# Antibody changes against an antibiotic biosynthesis monooxygenase

The target is an antibiotic biosynthesis monooxygenase from Flavobacteriia.

Target sequence: MTTKVITRLVHLQITIDRCADFEAFVGPRMGRIAAQPGCLGVRLLHGQPGHYFTVSEWVEEKDLEAYRDSSLFAEIWPTVKPWFAAKAEAWTTTQIPF

Starting antibody, heavy chain (HC) then light chain (LC), each numbered sequentially from its first residue: VH: EVQLQESGPGLVKPSQSLSLTCTVTGYSITINYYWNWLRQLPGNKLEWMGYIDFDGDTRYNPSLKRRISITRDTSKNQFFLQLNSVTTEDTATYYCARMDDLFSYYMDYWGQGTSVTVSS VL: DIQMTQTTSSLSASLGDRVTISCRASQDILGKLNWYQQKPDGTVKLLIYYTDSLESGVPSRFSGSGSGTDYSLTISNLDQDDIATYFCQQSFGGQYTFGGGTKLEIK

A model of the two together, with the target as the first chain:
Amino acid sequence: MTTKVITRLVHLQITIDRCADFEAFVGPRMGRIAAQPGCLGVRLLHGQPGHYFTVSEWVEEKDLEAYRDSSLFAEIWPTVKPWFAAKAEAWTTTQIPF
Amino acid sequence: EVQLQESGPGLVKPSQSLSLTCTVTGYSITINYYWNWLRQLPGNKLEWMGYIDFDGDTRYNPSLKRRISITRDTSKNQFFLQLNSVTTEDTATYYCARMDDLFSYYMDYWGQGTSVTVSS
Amino acid sequence: DIQMTQTTSSLSASLGDRVTISCRASQDILGKLNWYQQKPDGTVKLLIYYTDSLESGVPSRFSGSGSGTDYSLTISNLDQDDIATYFCQQSFGGQYTFGGGTKLEIK
Repeated sequence: MTTKVITRLVHLQITIDRCADFEAFVGPRMGRIAAQPGCLGVRLLHGQPGHYFTVSEWVEEKDLEAYRDSSLFAEIWPTVKPWFAAKAEAWTTTQIPF
Repeated sequence: EVQLQESGPGLVKPSQSLSLTCTVTGYSITINYYWNWLRQLPGNKLEWMGYIDFDGDTRYNPSLKRRISITRDTSKNQFFLQLNSVTTEDTATYYCARMDDLFSYYMDYWGQGTSVTVSS
Repeated sequence: DIQMTQTTSSLSASLGDRVTISCRASQDILGKLNWYQQKPDGTVKLLIYYTDSLESGVPSRFSGSGSGTDYSLTISNLDQDDIATYFCQQSFGGQYTFGGGTKLEIK
């Protein structure tokens, strides 16, 4: 089996006065992300004030790449980028079994 | 802190293979990112050649597909370019670079570049 | 293949000036456009990624704009350190193609 399930982690810092706008815009769109080809699930998490995380799982890297090139991606990220308080961080990971 | 440094011979004869090493410090090539080779041909022509990612998977520019191989040695935190059957048209400055995929795919750290001449 | 065109191959400006460097894609690239600076010694540095996101440590006098097929890099308050060649690069569809570069000289 050469399929490599991946977990994509994204950390966002949103300016405090735009957090409600961020949640109102992104929240309803999470289902459309979850419906992307090869997406196995996605969660939007809130931590400390202004700190958000998305955790998504993909059948393989090419599925995440296709999402990144999608019109849905182009709808979401240019809209939320002006609200960032710091550069976003992201990691693509694979599970270490134990 | 993340640094990339190219090394290898500066002169290669036609029909032979070009071999270069990229040594990475400050970050393990097995954790994340795409580890790329690029070259700058005469006339400011920057060309992406290919990458090896953190999982060891490769992708190559179709124009080089049958001649290029990218491998790595994770114990030395190095990755390698091999370009077979070179001609004078492969004379270029070669760069290694780390590629991130945050919103777009971009090279955030570059090596200094190494000049390679293909000549008899 | 997506082709990237920088129609101005070189330009000359004075210290303190504002310049704009243009880049055109052969098709819509949905904002997947980055800008790099190559100094005369050959060293390359990322300036802007994803159209207009400024890389950490890059002066705010650099800015990016554009959409669809047309993109621009603007450099305000030109400084001696800005003598370089500037390249655009797109990353749509698993392709990573560069423009031909625009050489900036300060007179």

Structures and outcomes alike are computed, not measured: each effect rests on how a structure prediction model rates the interface.

## 1. LC S53Y

The first mutant carries LC S53Y, in CDR-L2, and is expected to be a much weaker binder than the starting design, which remains the incumbent. S53 is a small polar residue that hydrogen-bonds to target K81. Y53 lies against K81 instead, without that hydrogen bond. Its neighbors shift too: LC Y50 loses its backbone hydrogen bond to K81, while LC D52 gains one. A bulky aromatic ring probably fits poorly where a small polar side chain sat.

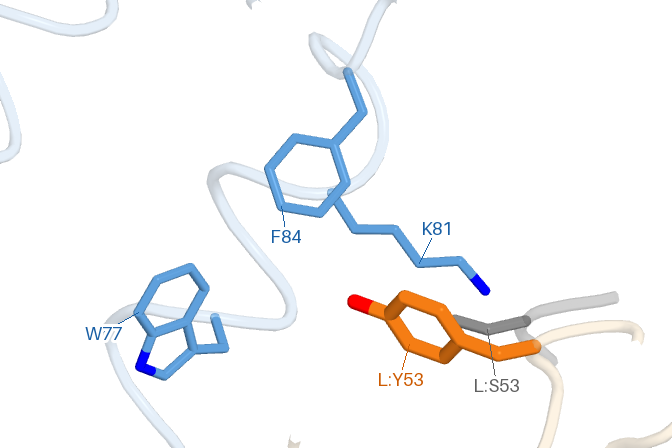
Close-up of LC S53Y, with the old side chain in gray, the new one in orange and target residues W77, K81 and F84 in blue. Throughout, dashed lines are the polar contacts of just the one model drawn; only those that persist from model to model count as bonds in the text.

## 2. LC Y50R

With LC Y50R, also in CDR-L2, the predicted effect is strongly negative, and the incumbent stays. Y50 rests against target P78 and K81 and makes a backbone hydrogen bond to K81. The model doesn't place the mutant with confidence, so R50 has no new contacts to describe. The likely problem is charge: arginine brings a positive group to a spot beside the positively charged K81, and gives up the aromatic ring.

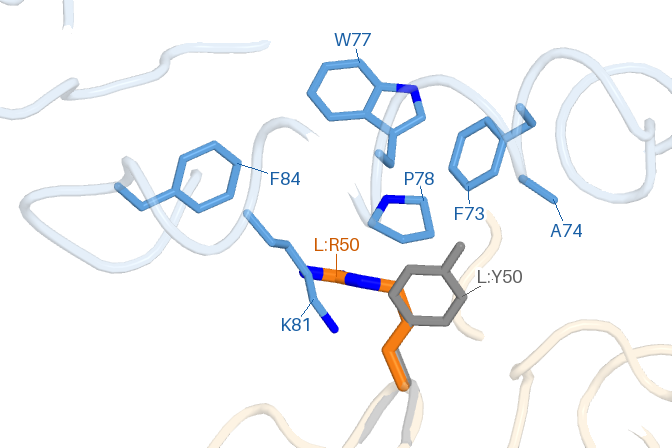
Close-up of LC Y50R, laid onto the earlier design's pose, with target residues F73, A74, W77, P78, K81 and F84.

## 3. LC Y50G, LC S53D and LC G94A

This mutant combines two CDR-L2 changes, LC Y50G and LC S53D, with LC G94A in CDR-L3. It is expected to be a far weaker binder, so the incumbent is kept. Before the changes, Y50 covers P78 and K81, S53 hydrogen-bonds to K81, and G94 makes only slight contact with target E65 and D69. Afterwards the binding pose is too uncertain to assign contacts to any of the three. Glycine has no side chain with which to replace the tyrosine's packing, which may explain much of the loss, but the three changes are not separated here.

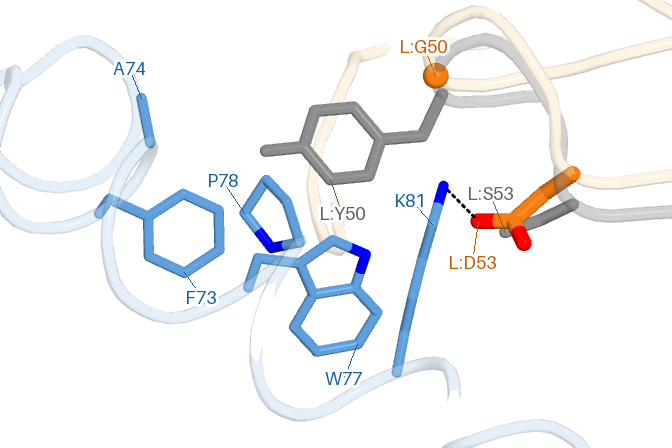
Close-up of LC Y50G and LC S53D, with target residues F73, A74, W77, P78 and K81.

## 4. HC F54T, HC D101E and LC D52Q

HC F54T (CDR-H2), HC D101E (CDR-H3) and LC D52Q (CDR-L2) are made together, and the predicted effect is strongly negative. The incumbent is unchanged. In it, F54 packs against target T92, and D52 forms a salt bridge with K81. D101 pairs with both R8 and R68 through salt bridges and backbone hydrogen bonds, though it also sits near the like-charged E61. No reliable pose emerges for the mutant. Glutamine cannot replace D52's charge opposite K81, a plausible cost, but the blame cannot be divided among the three.

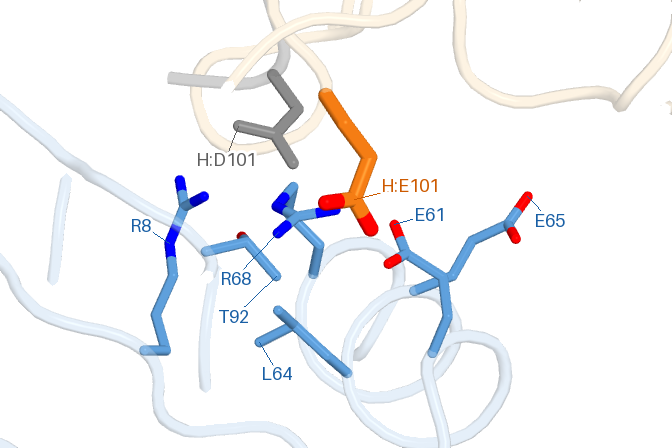
Close-up of HC D101E, laid onto the earlier design's pose, with target residues R8, E61, L64, E65, R68 and T92.

## 5. HC D101N

Here HC D101N stands alone, and the mutant is expected to be a much weaker binder. The incumbent holds. Asparagine is close to aspartate in size but carries no charge, so it cannot form the salt bridges that D101 makes with target R8 and R68. That is the probable cause in this design, although the uncertain pose leaves N101's own contacts unknown.

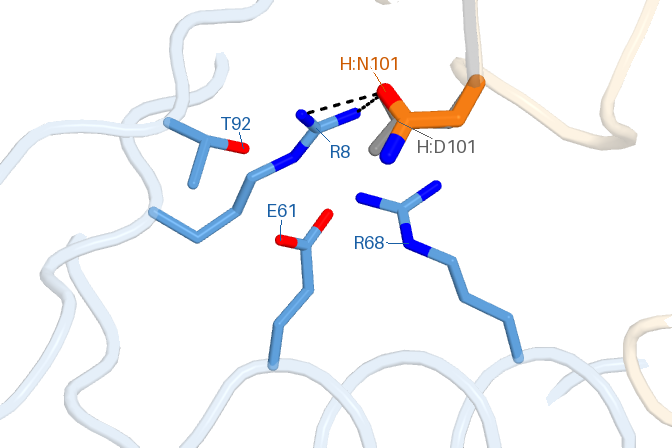
Close-up of HC D101N, with target residues R8, E61, R68 and T92.

## 6. HC D55H

For HC D55H, in CDR-H2, the predicted effect is positive, and this mutant becomes the incumbent. The contacts are slight on both sides of the change: D55 grazes target K4 and T94, while H55 grazes T92 and T94. They are too sparse to explain the predicted gain.

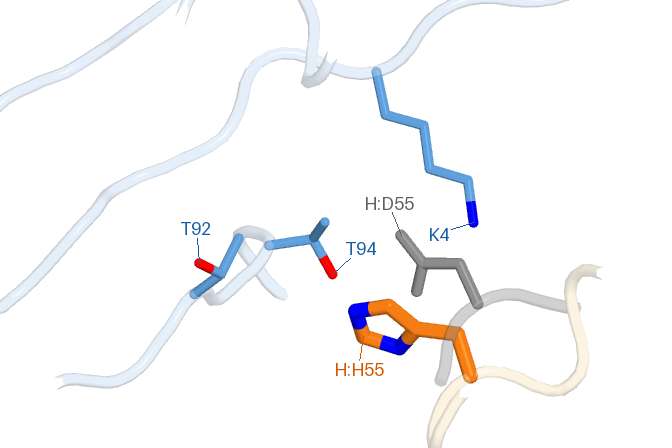
Close-up of HC D55H, with target residues K4, T92 and T94.

## 7. HC D53N, HC Y105E and LC G31Y

The next mutant adds HC D53N (CDR-H2), HC Y105E (CDR-H3) and LC G31Y (CDR-L1) to the incumbent. It is expected to be a stronger binder and takes over as the incumbent.

D53 sat near target E61, acid against acid; N53 touches E61 only lightly and has no charge. Y105 packed on R68 and hydrogen-bonded to it, whereas E105 forms a salt bridge with it. G31 had no steady contact, but Y31 packs on A74 and P78. Elsewhere, the HC N32 side chain gains a hydrogen bond to the backbone of A90, and LC K32 packs on D69. HC D57, less favorably, comes near E61. Better charge matching is a reasonable explanation, but no single change can claim the gain.

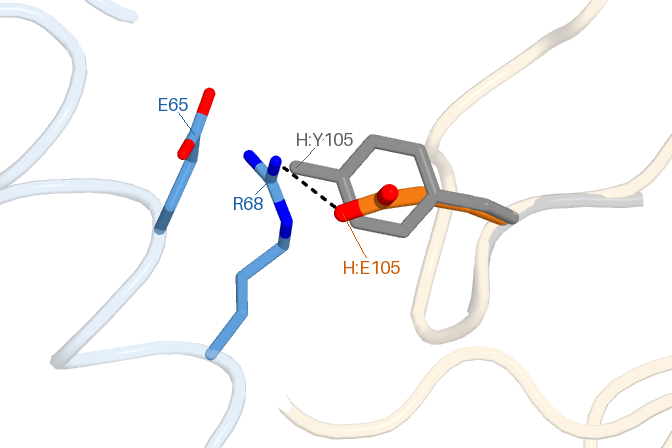
Close-up of HC Y105E, with target residues E65 and R68.

## 8. LC S53D

LC S53D, now tested by itself, has a predicted effect close to neutral, and the incumbent is retained. S53's hydrogen bond to target K81 gives way to a salt bridge and packing against the same lysine. Opposite charges suit each other here, but LC D52 already pairs with K81, so a second acid may add little.

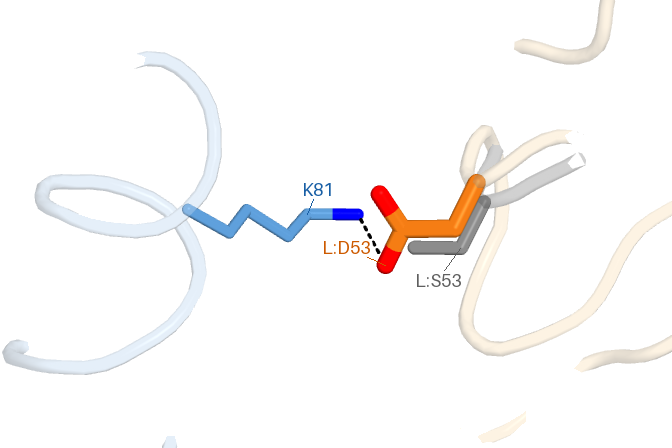
Close-up of LC S53D, with target residue K81.

## 9. HC D101T, LC E55D and LC F92L

This mutant joins HC D101T (CDR-H3) to LC E55D (CDR-L2) and LC F92L (CDR-L3). It is expected to bind about as well as the incumbent, which stays in place. T101 loses the salt bridges to target R8 and R68, but keeps a backbone hydrogen bond to R8, adds another hydrogen bond to R8 and still packs on R68. D55 preserves the salt bridge with K87, and L92 still packs on D69. In contrast to D101N in the starting design, the lost charge does not bring a large predicted penalty. HC E105 now supplies a negative charge near R68, which may compensate, though the accompanying changes leave this unsettled.

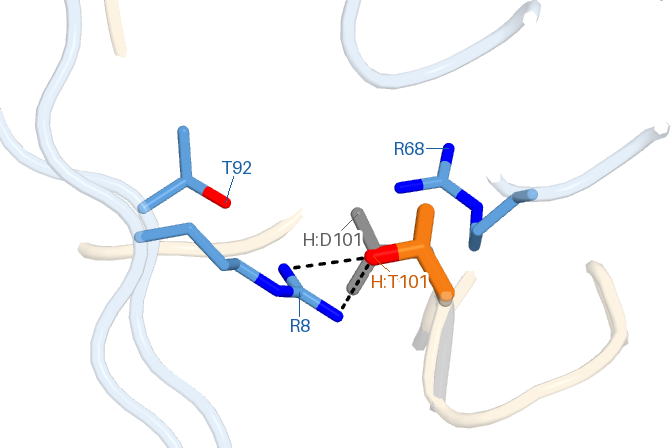
Close-up of HC D101T, with target residues R8, R68 and T92.

## 10. LC L30W

LC L30W, in CDR-L1, is expected to be a weaker binder, and the incumbent is kept. L30 packs on target A74; W30 packs on both A74 and S71. HC D57 also gains packing on K4. The added contacts do not explain the predicted loss, though tryptophan's extra bulk may be hard to accommodate.

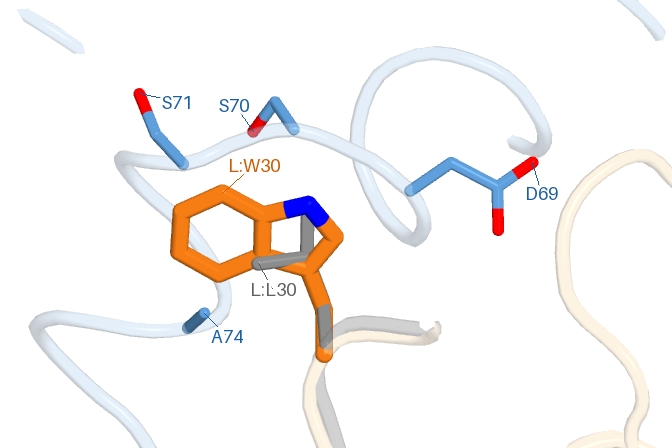
Close-up of LC L30W, with target residues D69, S70, S71 and A74.

## 11. HC L102D, LC Y49D and LC G93N

With HC L102D (CDR-H3), LC Y49D (framework) and LC G93N (CDR-L3) combined, the predicted effect is strongly negative. The incumbent remains. L102 leaves its packing on target K87 and A88, while D102 makes a backbone hydrogen bond to R8. Y49's packing on K87 becomes a salt bridge from D49, and N93 keeps the backbone hydrogen bond to D69. Among the losses are HC N32's hydrogen bond to the backbone of A90 and HC F103's packing on F84. Giving up Y49's aromatic surface may cost more than the new charge pair returns, but the contacts do not settle which change is responsible.

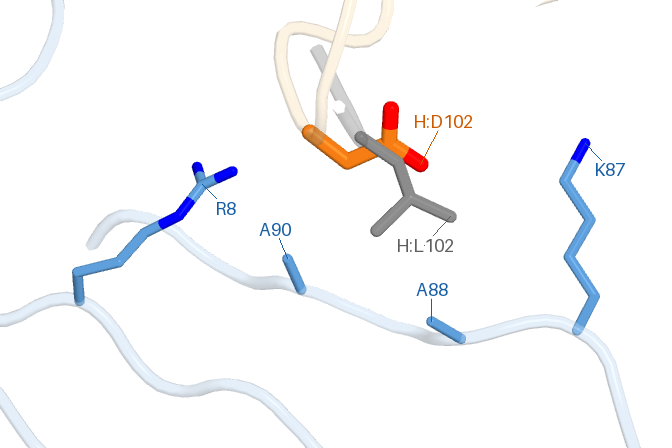
Close-up of HC L102D, with target residues R8, K87, A88 and A90.

## 12. HC Y34I, HC F103Y and LC F92L

HC Y34I (CDR-H1), HC F103Y (CDR-H3) and LC F92L (CDR-L3) together make a mutant that is expected to be a weaker binder. The incumbent carries on. Y34 packs on target E61 and hydrogen-bonds to it, but I34 has no steady contact. F103 packs on F73, W77, F84 and A88; Y103 gives up F73 and picks up K81. L92 still packs on D69. Placing a polar hydroxyl in this largely nonpolar patch is one possible cost, but the mutant does not isolate it.

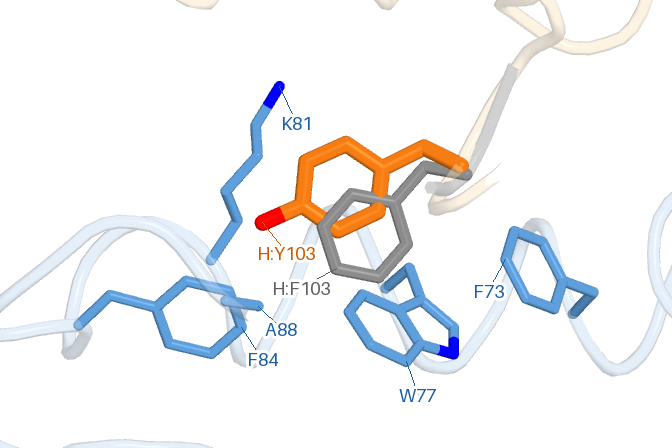
Close-up of HC F103Y, with target residues F73, W77, K81, F84 and A88.

## 13. HC D57E, HC R59Y and LC S53W

Two CDR-H2 changes, HC D57E and HC R59Y, are paired with LC S53W in CDR-L2. The predicted effect is negative, and the incumbent stays. E57 remains near the like-charged target E61. R59's salt bridge with E65 disappears, and Y59 finds no steady contact. W53 packs on K81 and F84, but LC Y50 loses both its packing on K81 and its backbone hydrogen bond there. The bulky tryptophan may disturb Y50, although the loss of R59 cannot be ruled out as the cause.

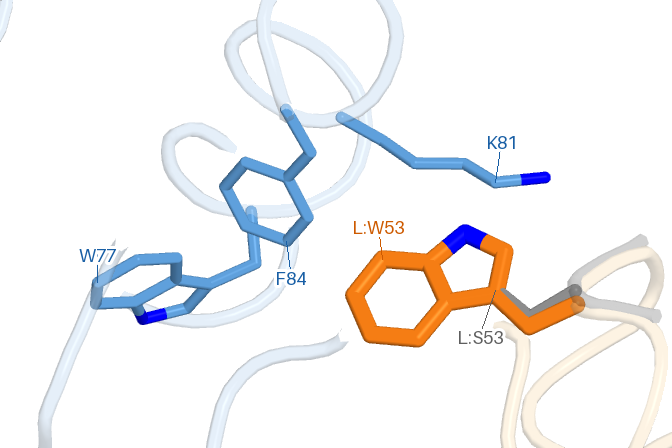
Close-up of LC S53W, with target residues W77, K81 and F84.

## 14. HC H55L

HC H55L, in CDR-H2, is predicted to make little difference, and the incumbent is kept. H55 packs on target T94, while L55 touches it only lightly. Histidine therefore does not appear to be specifically required. Both residues lack the negative charge of the original D55, and losing that charge may be what matters at this position.

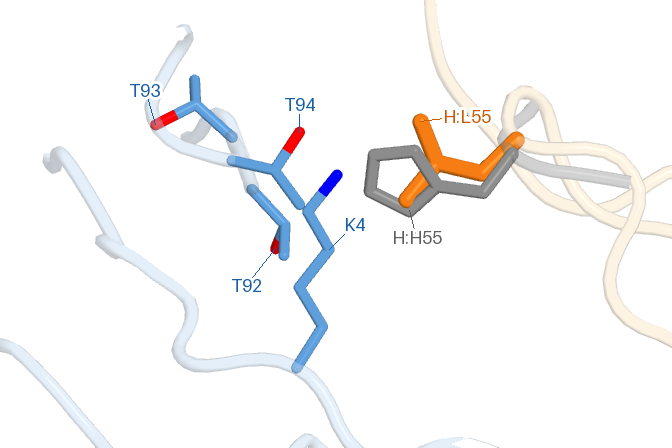
Close-up of HC H55L, with target residues K4, T92, T93 and T94.

## 15. HC L102D, LC S53D and LC F92L

This mutant brings together HC L102D (CDR-H3), LC S53D (CDR-L2) and LC F92L (CDR-L3). It is expected to be a stronger binder and replaces the incumbent.

L102's packing on target K87 and A88 gives way to D102's backbone hydrogen bond to R8 and packing on A90. D53 forms a salt bridge with K81, and L92 keeps its packing on D69. HC F103 extends its packing to V10 and E89, a plausible source of the gain. There are costs: HC N32 and HC Y34 lose hydrogen bonds, HC F54 loses its packing on T92, and HC D101 lies near the like-charged E65. S53D alone was nearly neutral, but L102D has not been tested alone, so the credit remains shared.

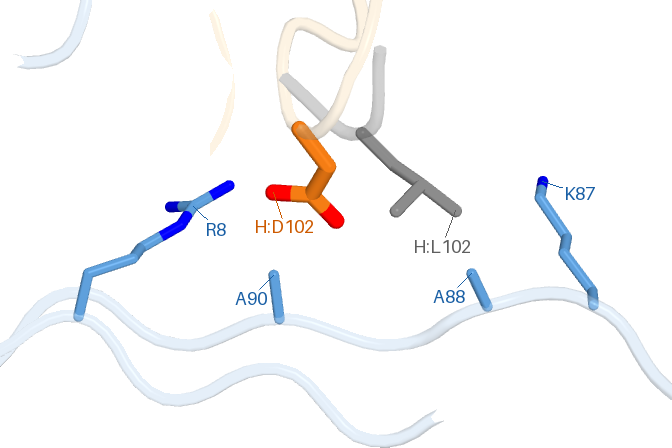
Close-up of HC L102D, with target residues R8, K87, A88 and A90.

## The final design

The last mutant is the overall best, and it is expected to be a far stronger binder than the starting design. It carries HC D53N, D55H, L102D and Y105E, with LC G31Y, S53D and F92L.

Final sequence: VH: EVQLQESGPGLVKPSQSLSLTCTVTGYSITINYYWNWLRQLPGNKLEWMGYINFHGDTRYNPSLKRRISITRDTSKNQFFLQLNSVTTEDTATYYCARMDDDFSEYMDYWGQGTSVTVSS VL: DIQMTQTTSSLSASLGDRVTISCRASQDILYKLNWYQQKPDGTVKLLIYYTDDLESGVPSRFSGSGSGTDYSLTISNLDQDDIATYFCQQSLGGQYTFGGGTKLEIK

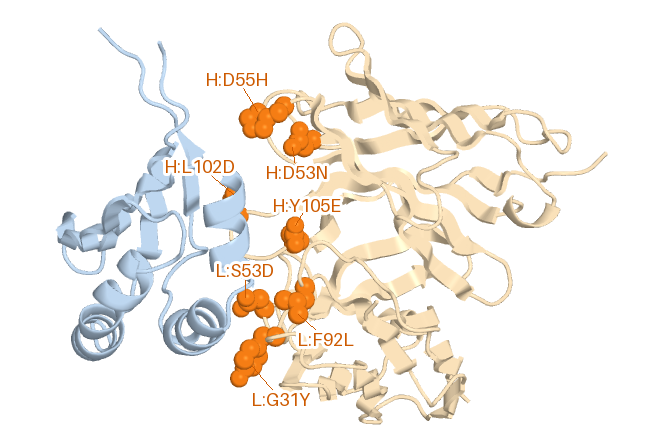
The whole final complex, with the target in pale blue, the binder in pale orange and the side chains that differ from the start as orange spheres.

## What this target wants from a binder

The predictions favor a binder that fills a nonpolar patch and matches the charges around it. HC F103 occupies the center, packing on target F73, W77 and A88, and its aromatic, nonpolar side chain looks worth keeping. LC Y50 covers W77, P78 and K81; both arginine and glycine there accompany large predicted losses, though only arginine was tested alone. LC L30 and Y31 add packing on A74, and tryptophan at position 30 is disfavored.

Around that patch, K81 favors acids at LC 52 and 53. Position 53 accepts serine or aspartate, while large aromatics there go with weaker predicted binding. R8 and R68 favor acidic or hydrogen-bonding residues in CDR-H3. D101 is the safe choice, since asparagine did badly in the starting design, although threonine was tolerated later alongside E105. D102 belongs to the best design, but its own effect is unproven.

At LC 92, leucine keeps the contact with D69 that phenylalanine made. The main thing to avoid is unmatched charge: a positive residue beside K81, or more acids near E61, E65 and D69. Replacing HC D55 with an uncharged or weakly basic residue also looks favorable, for reasons the contacts do not show.